# Nanobody replacements against hypoxia-inducible factor-proline dioxygenase

Target, hypoxia-inducible factor-proline dioxygenase: MVACYPGNGTGYVRHVDNPNGDGRCVTCIYYLNKDWDAKVSGGILRIFPEGKAQFADIEPKFDRLLFFWSDRRNPHEVQPAYATRYAITVWYFDADERARAKVKYLTGEKGVRVELNKPSDSVGKDVF

Starting nanobody binder, numbered sequentially: QVQLQESGGGLVQPGGSLRLSCAASGFTFSLSEMSWVRQAPGEGREWVSDIMPITGQTFYADSVKGRFTIARDNVKNTLYLLMDSLKSDDTAVYYCARDEFDDDDGFTDFFAHWGQGTQVTVSS

This is the structural model for those sequences.
């Protein structure tokens, strides 16, 4: 996935990429933003690794390659950004988990629409 | 205008081989996750195999692992299923299907588009 995010003061609320077993196991992000200064432009990725009291802040700097587990081990958010932010995201899949997910979605209705980034246990929380 | 057209089905003996093809048009094939699904007479649909865009990761149902191979040709916009060591239990109509990802809202419509199917019959 190639993404271009406008620098209009928006971010992404804390979420998990694969909270419900859709098969994604590794999130890979490649950042394309030359001369990014988070003090001016924001856009920090904040990761809250499971079992750690502290978070990690990662600037979306040019030529940064980032890997993390896609499941509930790595809740993360993107802080508000004030410049256009570019990233490429690629997911690697666990074969057995993806196979189970495809079986699950096939036995439902054709054309089942699934929100891939919505955690199932965050009902009643605003995660935008 | 999404069109998927399967071909290559037929009658084969147990232990035989077939190659199924699915010609695709009306969408960006190289960026689409593609699937094979089969339906035997009087039964529900059974997922067979998937292939991812870009990375090319492949996935198989346990019932076909080691015997079937999914492949794609992004130049010809064609999906393939190479079927070896065929068994009578593999007798079914085989469909290719396409997932549709909506990057505006992050939703995936699984099995959004289907072909007409091609009959595979494994009979002694």

All structures and binding effects here come from computation, not measurement.

## CDR2 and CDR3

Binder replacements Gln57→Leu + Asp99→Ser + Phe107→Tyr + Thr108→Tyr alter residues that contact target Phe93, Lys102 and Arg113 through Glu115. Modelled binding drops sharply. No reliable pose emerges, so the cause is unclear, and the starting design stays.

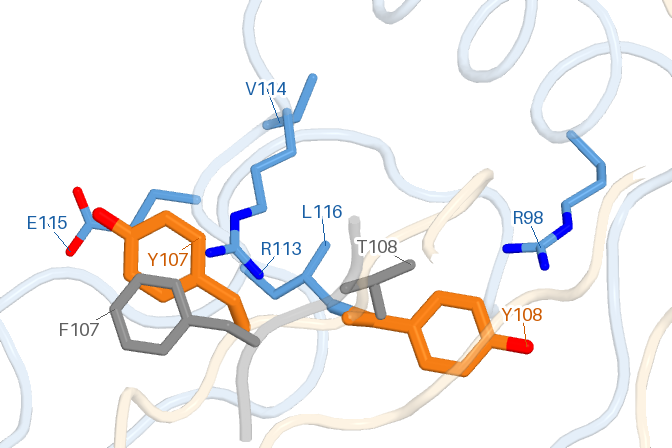
Phe107→Tyr + Thr108→Tyr near target Arg113 and Val114, with old side chains gray, new ones orange and target residues blue. Dashes in these pictures mark polar contacts in a single prediction; the text goes by what most predictions agree on, which may be fewer bonds.

Phe59→Tyr + Asp99→Ser + Phe107→Tyr + Phe110→Gly revisits two of those sites and changes the rings lying against target Phe93, Arg98, Lys102 and Tyr105. This renders the binder less potent, as predicted. Its placement is uncertain, though glycine plausibly leaves a gap where the ring sat.

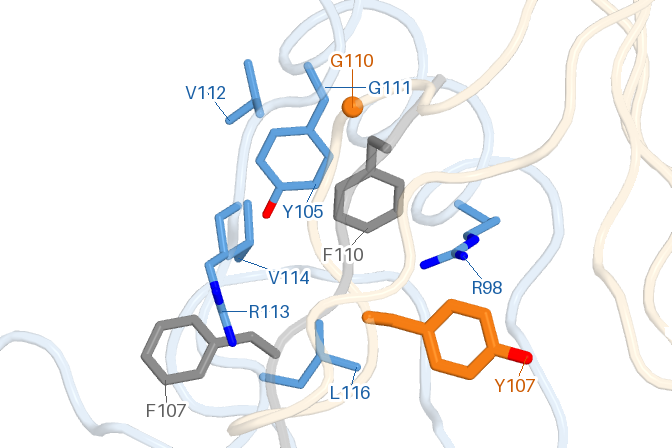
Phe107→Tyr + Phe110→Gly, laid onto the earlier pose, near target Tyr105 and Val114.

Asp99→Asn + Asp109→Leu replaces aspartates that form a salt bridge with target Lys102 and rest against target Arg113, respectively. Predicted affinity is compromised. Binder Asn99 keeps a hydrogen bond to the lysine, while Leu109 finds no stable partner. Lost charge pairing or lost packing could be responsible.

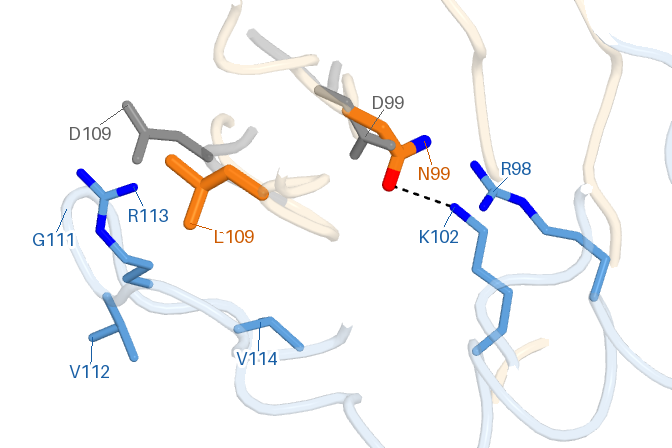
Asp99→Asn + Asp109→Leu near target Lys102 and Arg113.

## The middle of CDR3

In Asp105→Thr + Thr108→Phe, the old aspartate pairs with target Arg113, and the old threonine bonds backbone to backbone with target Val114. Binding rises, per the model, making this the best design so far. The pose shifts: binder Thr105 grazes target Leu116, and binder Phe108 settles against target Asp22, Arg24 and Phe93. The ring probably buries surface that threonine cannot reach, although neither replacement is tested alone.

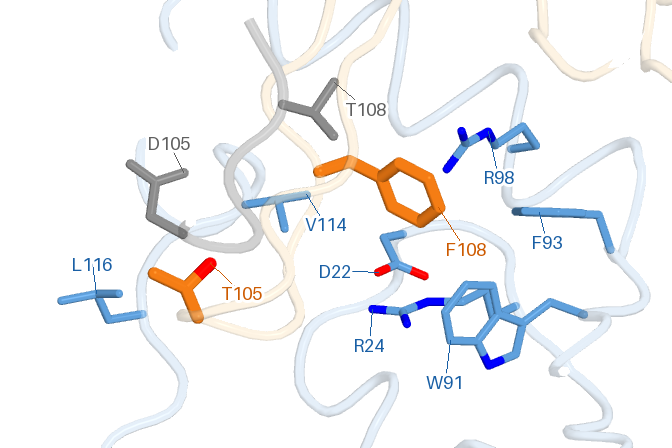
Asp105→Thr + Thr108→Phe near target Asp22, Arg24 and Phe93.

Phe107→Tyr + Phe108→Arg changes that new ring and its neighbor, which now lies against target Pro19 and Val114 through Leu116. The pair lowers predicted potency. The binder shifts, its Tyr107 meeting target Arg113 and Glu115, while its Arg108 only brushes target Val114 and Asp126. A positive charge may be unwelcome beside target Arg24.

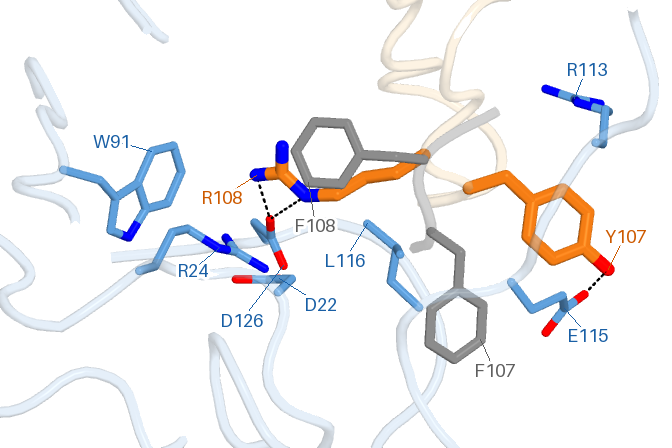
Phe107→Tyr + Phe108→Arg near target Arg24 and Arg113, with the old binder laid onto the new pose.

Asp103→Pro + Phe107→Tyr + Phe108→Thr + Phe110→Met alters the same rings, an aspartate grazing target Met1, and the ring against target Arg98, Ala101, Lys102 and Tyr105. Computed affinity suffers. Binder Pro103 and Thr108 make no lasting contact, and of the old ring's partners Met110 keeps only target Lys102 and Tyr105. Reduced aromatic packing is a likely cost.

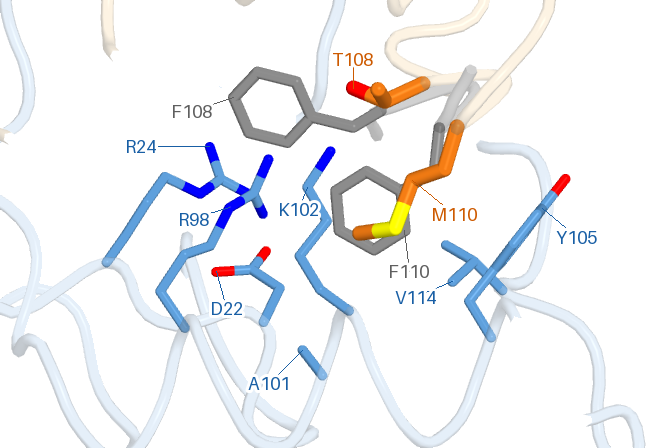
Phe108→Thr + Phe110→Met near target Arg24, Lys102 and Tyr105.

Phe59→Trp + Phe101→Pro + Asp103→Ile + Phe110→Met also reaches the binder rings covering target Ala95 and Arg98 (position 59) and target Met1 and Trp91 (position 101). Modelled binding drops. Binder Trp59 loses target Arg98 and binder Pro101 loses target Trp91, while Met110 stays on the target helix. New packing by binder Ile103 on target Met1 and Ala3 apparently cannot compensate.

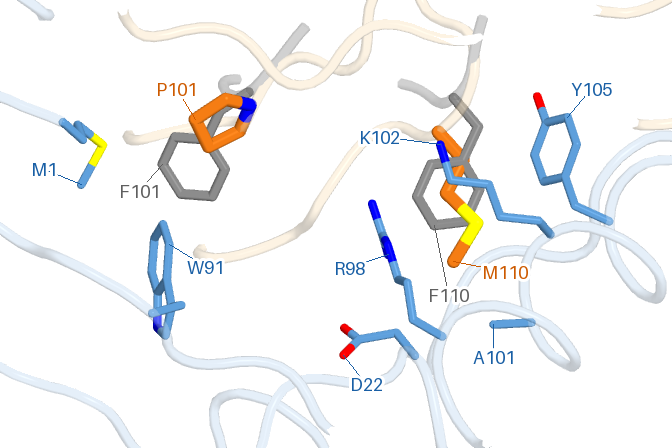
Phe101→Pro + Phe110→Met near target Met1, Trp91 and Tyr105.

Asp104→Glu + Phe107→Tyr changes an aspartate with no regular partner and the ring against target Pro19 and Val114 through Leu116. The binder is predicted to be neither more nor less potent, and the mutant is set aside. Neither new residue holds a contact, but CDR2 gains contacts with target Val90, Tyr92 and Phe93, perhaps offsetting the loss.

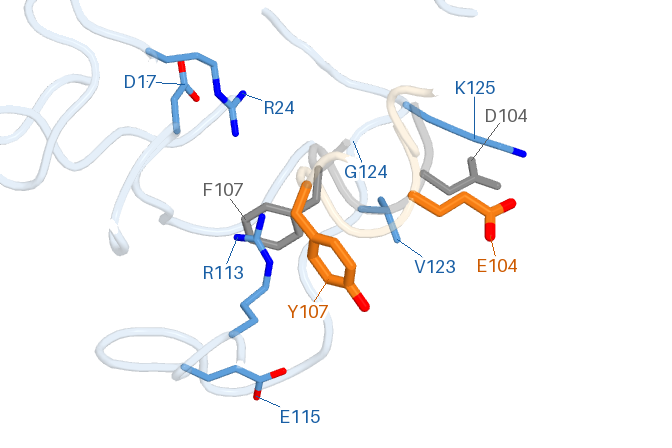
Asp104→Glu + Phe107→Tyr near target Arg113, Glu115 and Lys125.

Phe108→Thr + Phe110→Tyr replaces the rings on the target's Arg24 patch and Lys102 helix. Expected affinity is conserved, and the best design so far stands. In a shifted pose, binder Thr108 regains its backbone bond to target Val114, binder Tyr110 meets target Tyr105 and Val114, and binder Gln57 returns to target Phe93. This alternative arrangement seems to make up for the missing ring.

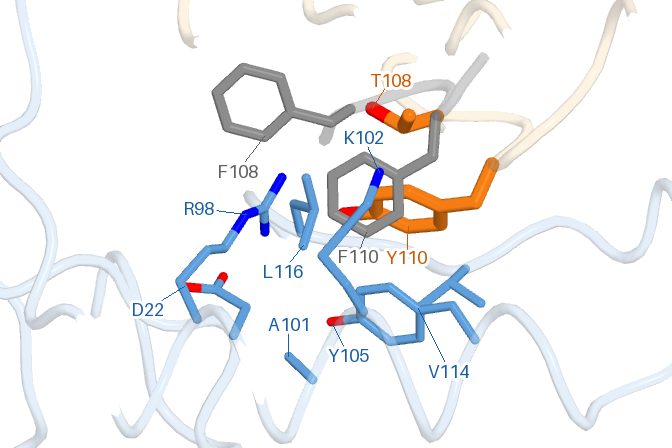
Phe108→Thr + Phe110→Tyr near target Tyr105 and Val114.

## CDR1, CDR3 and the target helix

In Ser35→Asp + Phe107→Glu, the old serine just reaches target Lys102, and the old ring covers target Pro19 and Val114 through Leu116. Predicted binding rises, and both replacements are carried forward. Binder Asp35 forms a salt bridge with target Lys102, binder Glu107 with target Arg113, and binder Asp50 now with target Arg98. Acidic groups appear to suit this basic surface, though each replacement's share is unknown.

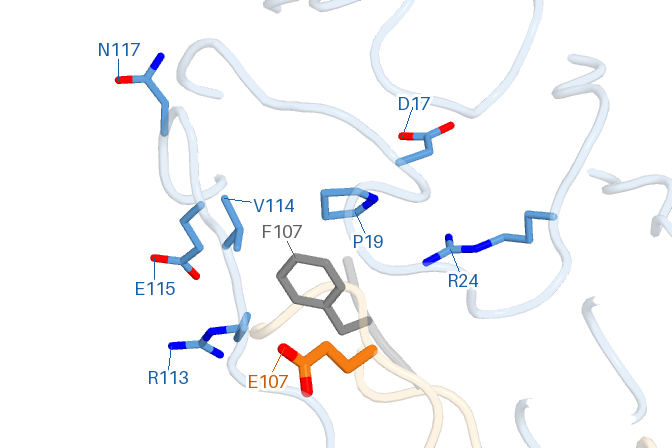
Phe107→Glu near target Pro19, Arg113 and Val114.

Phe108→Thr + Phe110→Met removes the rings that share target Arg98 and extend to target Phe93 and Tyr105. This renders the binder far less potent in the model. The pose moves, with binder Thr108 hydrogen-bonding to target Arg98 and Arg113, and binder Met110 lying on target Ala101, Lys102 and Tyr105. Threonine was tolerated earlier alongside binder Tyr110, so losing both rings may be the problem.

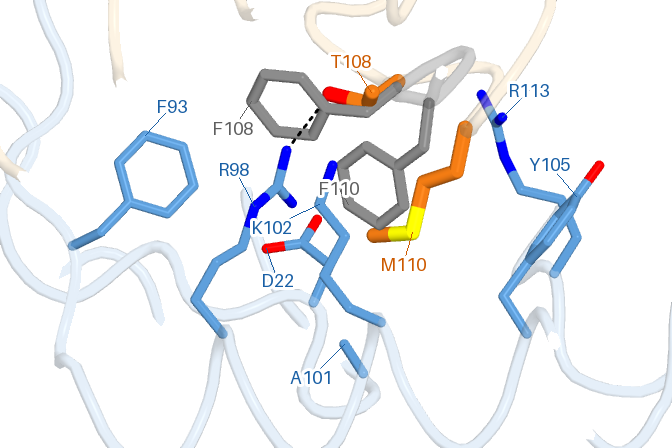
Phe108→Thr + Phe110→Met near target Phe93, Arg98 and Tyr105.

Asp103→Pro + Asp104→Glu + Phe108→Arg + Phe110→Leu replaces those rings along with aspartates that touch target Lys125 and graze target Pro119. The resulting affinity is compromised, by prediction. Binder Arg108 scarcely reaches target Arg113, binder Leu110 covers only target Lys102 and Tyr105, and binder Glu107 loses its salt bridge. Thinner packing again seems likely to contribute.

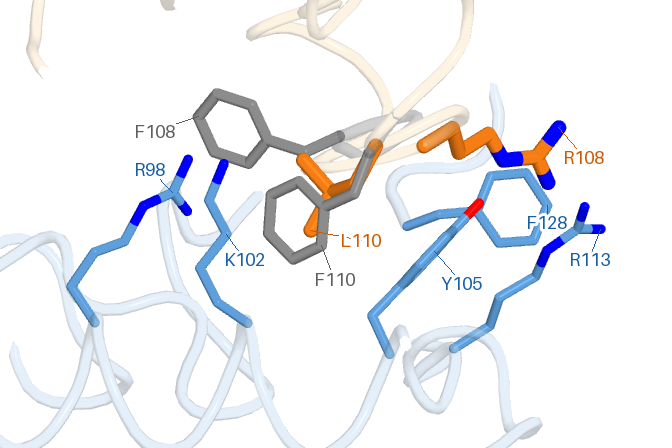
Phe108→Arg + Phe110→Leu near target Arg98 and Tyr105, with the old binder laid onto the new pose.

Asp103→Asn + Thr105→Asn + Glu107→Met + Phe111→Leu changes residues facing target Lys125 and Arg113, plus a ring spanning target Lys102, Tyr105 and Leu106. Computed binding falls. The binder shifts, its Leu111 no longer reaches target Lys102, and the other new side chains touch little. The smaller side chain at 111 or the lost negative charges could explain it.

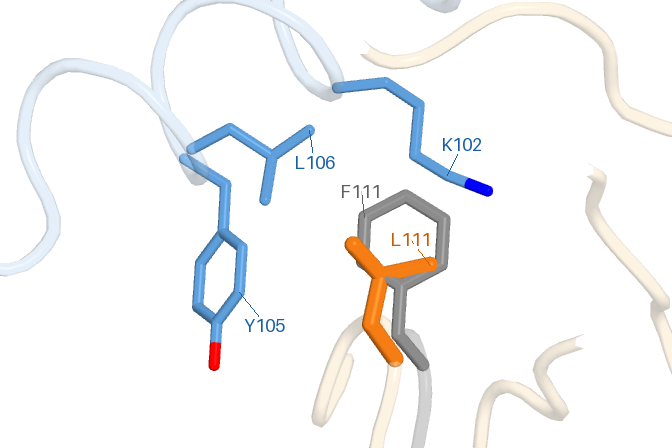
Phe111→Leu beside target Lys102, Tyr105 and Leu106.

## Around the CDR2 and CDR3 loops

Asp104→Glu + Asp109→Asn alters residues that respectively brush target Pro119 and hydrogen-bond to target Tyr105. Predicted potency is unchanged, and neither is kept. Binder Glu104 grazes target Tyr12, binder Asn109 loses the hydrogen bond, and binder Glu107 releases target Arg113. Those interactions therefore look dispensable.

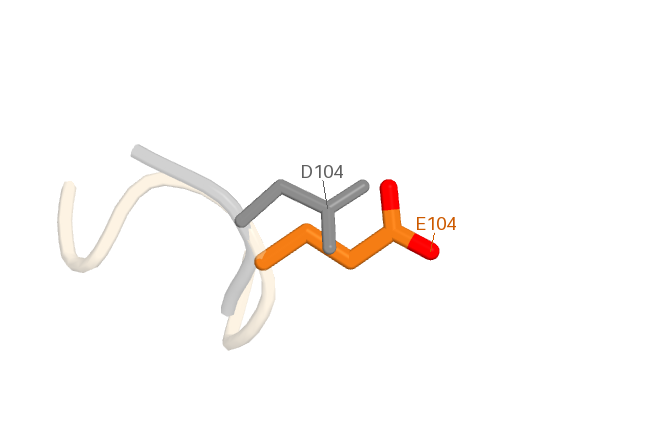
Asp104→Glu, with no target residue close enough to draw.

Gly56→Leu + Asp104→Glu replaces a glycine without a steady partner and the aspartate near target Pro119. Modelled affinity is conserved, so the best design so far remains. Binder Leu56 finds no lasting contact and Glu104 only skims target Tyr12, suggesting that both sit at the margin of the interface.

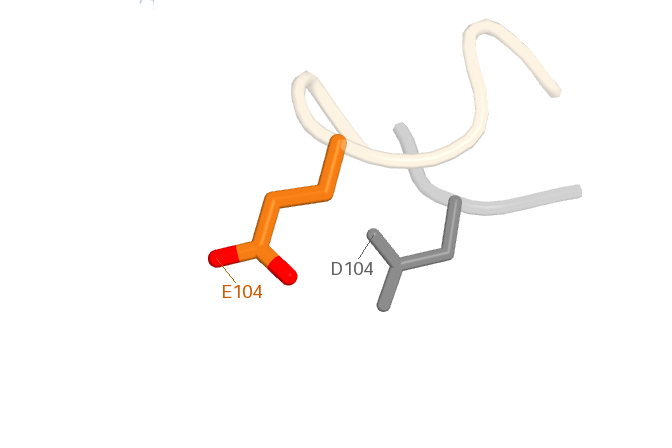
Asp104→Glu, with no target residue within drawing range.

In Asp103→Glu + Phe108→Tyr, the old aspartate touches target Lys125 and the old ring covers target Asp22, Arg24, Phe93 and Arg98. Binding holds steady, per the model, and the pair is not adopted. Binder Glu103 meets target Met1, while binder Tyr108 keeps the ring's partners except target Phe93. Either aromatic side chain seems to serve in this setting.

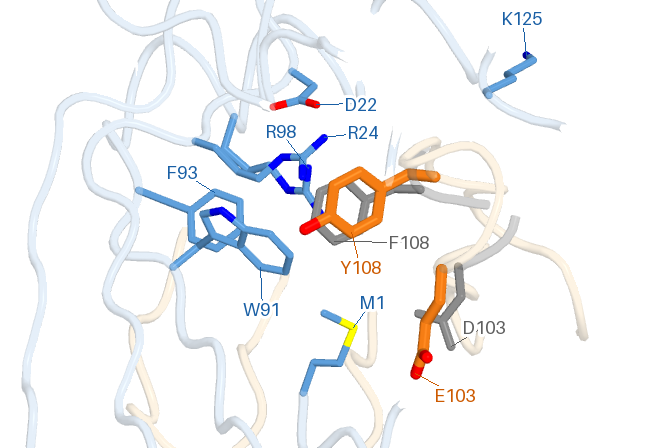
Asp103→Glu + Phe108→Tyr near target Met1, Arg24 and Arg98.

Asp99→Thr + Asp103→Ala + Asp104→Glu + Gly106→Asn changes the aspartates facing target Lys102, Lys125 and Pro119, and a glycine whose backbone bonds to target Arg24. The set renders the binder more potent, as computed, and is kept. Binder Thr99 hydrogen-bonds to target Lys102, while binder Ala103 and Glu104 touch little. Binder Asn106 retains the backbone bond and adds hydrogen bonds to target Arg24 and the backbone of target Val16 and Asp17. Its amide, both donor and acceptor, may anchor the loop, but no mutant isolates it.

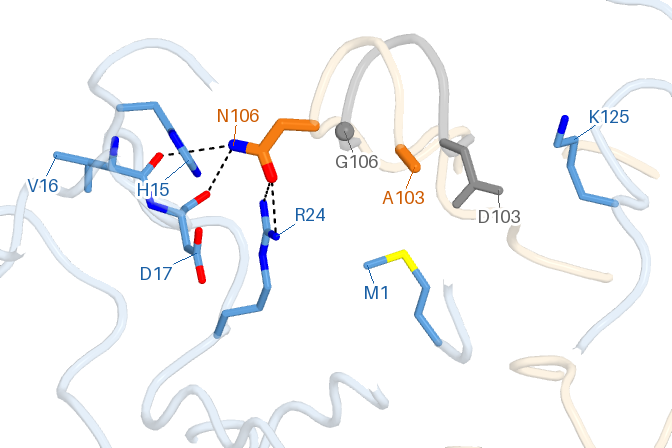
Asp103→Ala + Gly106→Asn near target Met1, Val16, Asp17 and Arg24.

## The whole interface

The best design overall carries Ser35→Asp + Asp99→Thr + Asp103→Ala + Asp104→Glu + Asp105→Thr + Gly106→Asn + Phe107→Glu + Thr108→Phe. It has a confidently modelled interface and is predicted to bind far better than the start.

Final sequence: QVQLQESGGGLVQPGGSLRLSCAASGFTFSLSEMDWVRQAPGEGREWVSDIMPITGQTFYADSVKGRFTIARDNVKNTLYLLMDSLKSDDTAVYYCARTEFDAETNEFDFFAHWGQGTQVTVSS

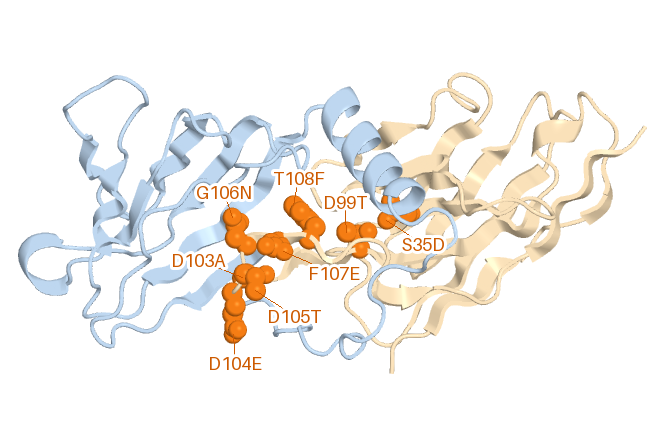
The final complex, with the target pale blue, the binder pale orange and side chains that differ from the start as orange spheres.

The predictions favor a binder that surrounds target Arg98 and Lys102 with acids and aromatic rings. Binder Glu33, Asp35 and Asp50 supply the charge, and with them present a neutral hydrogen-bonding residue appears sufficient at 99. Binder Phe110 and Phe111 cover the target helix, while phenylalanine or tyrosine at 108 reaches target Asp22 and Arg24. Around this core, binder Met52, Gln57 and Phe59 hold target Phe93, binder Phe101 covers target Met1 and Trp91, and an amide at 106 bonds to the target loop at Val16 and Asp17.

Because replacements always come in groups, these preferences are inferences. The predictions disfavor arginine at binder position 108, nonaromatic residues at 110 and especially the loss of both rings together, while showing little preference among the residues tried at 56 and 104.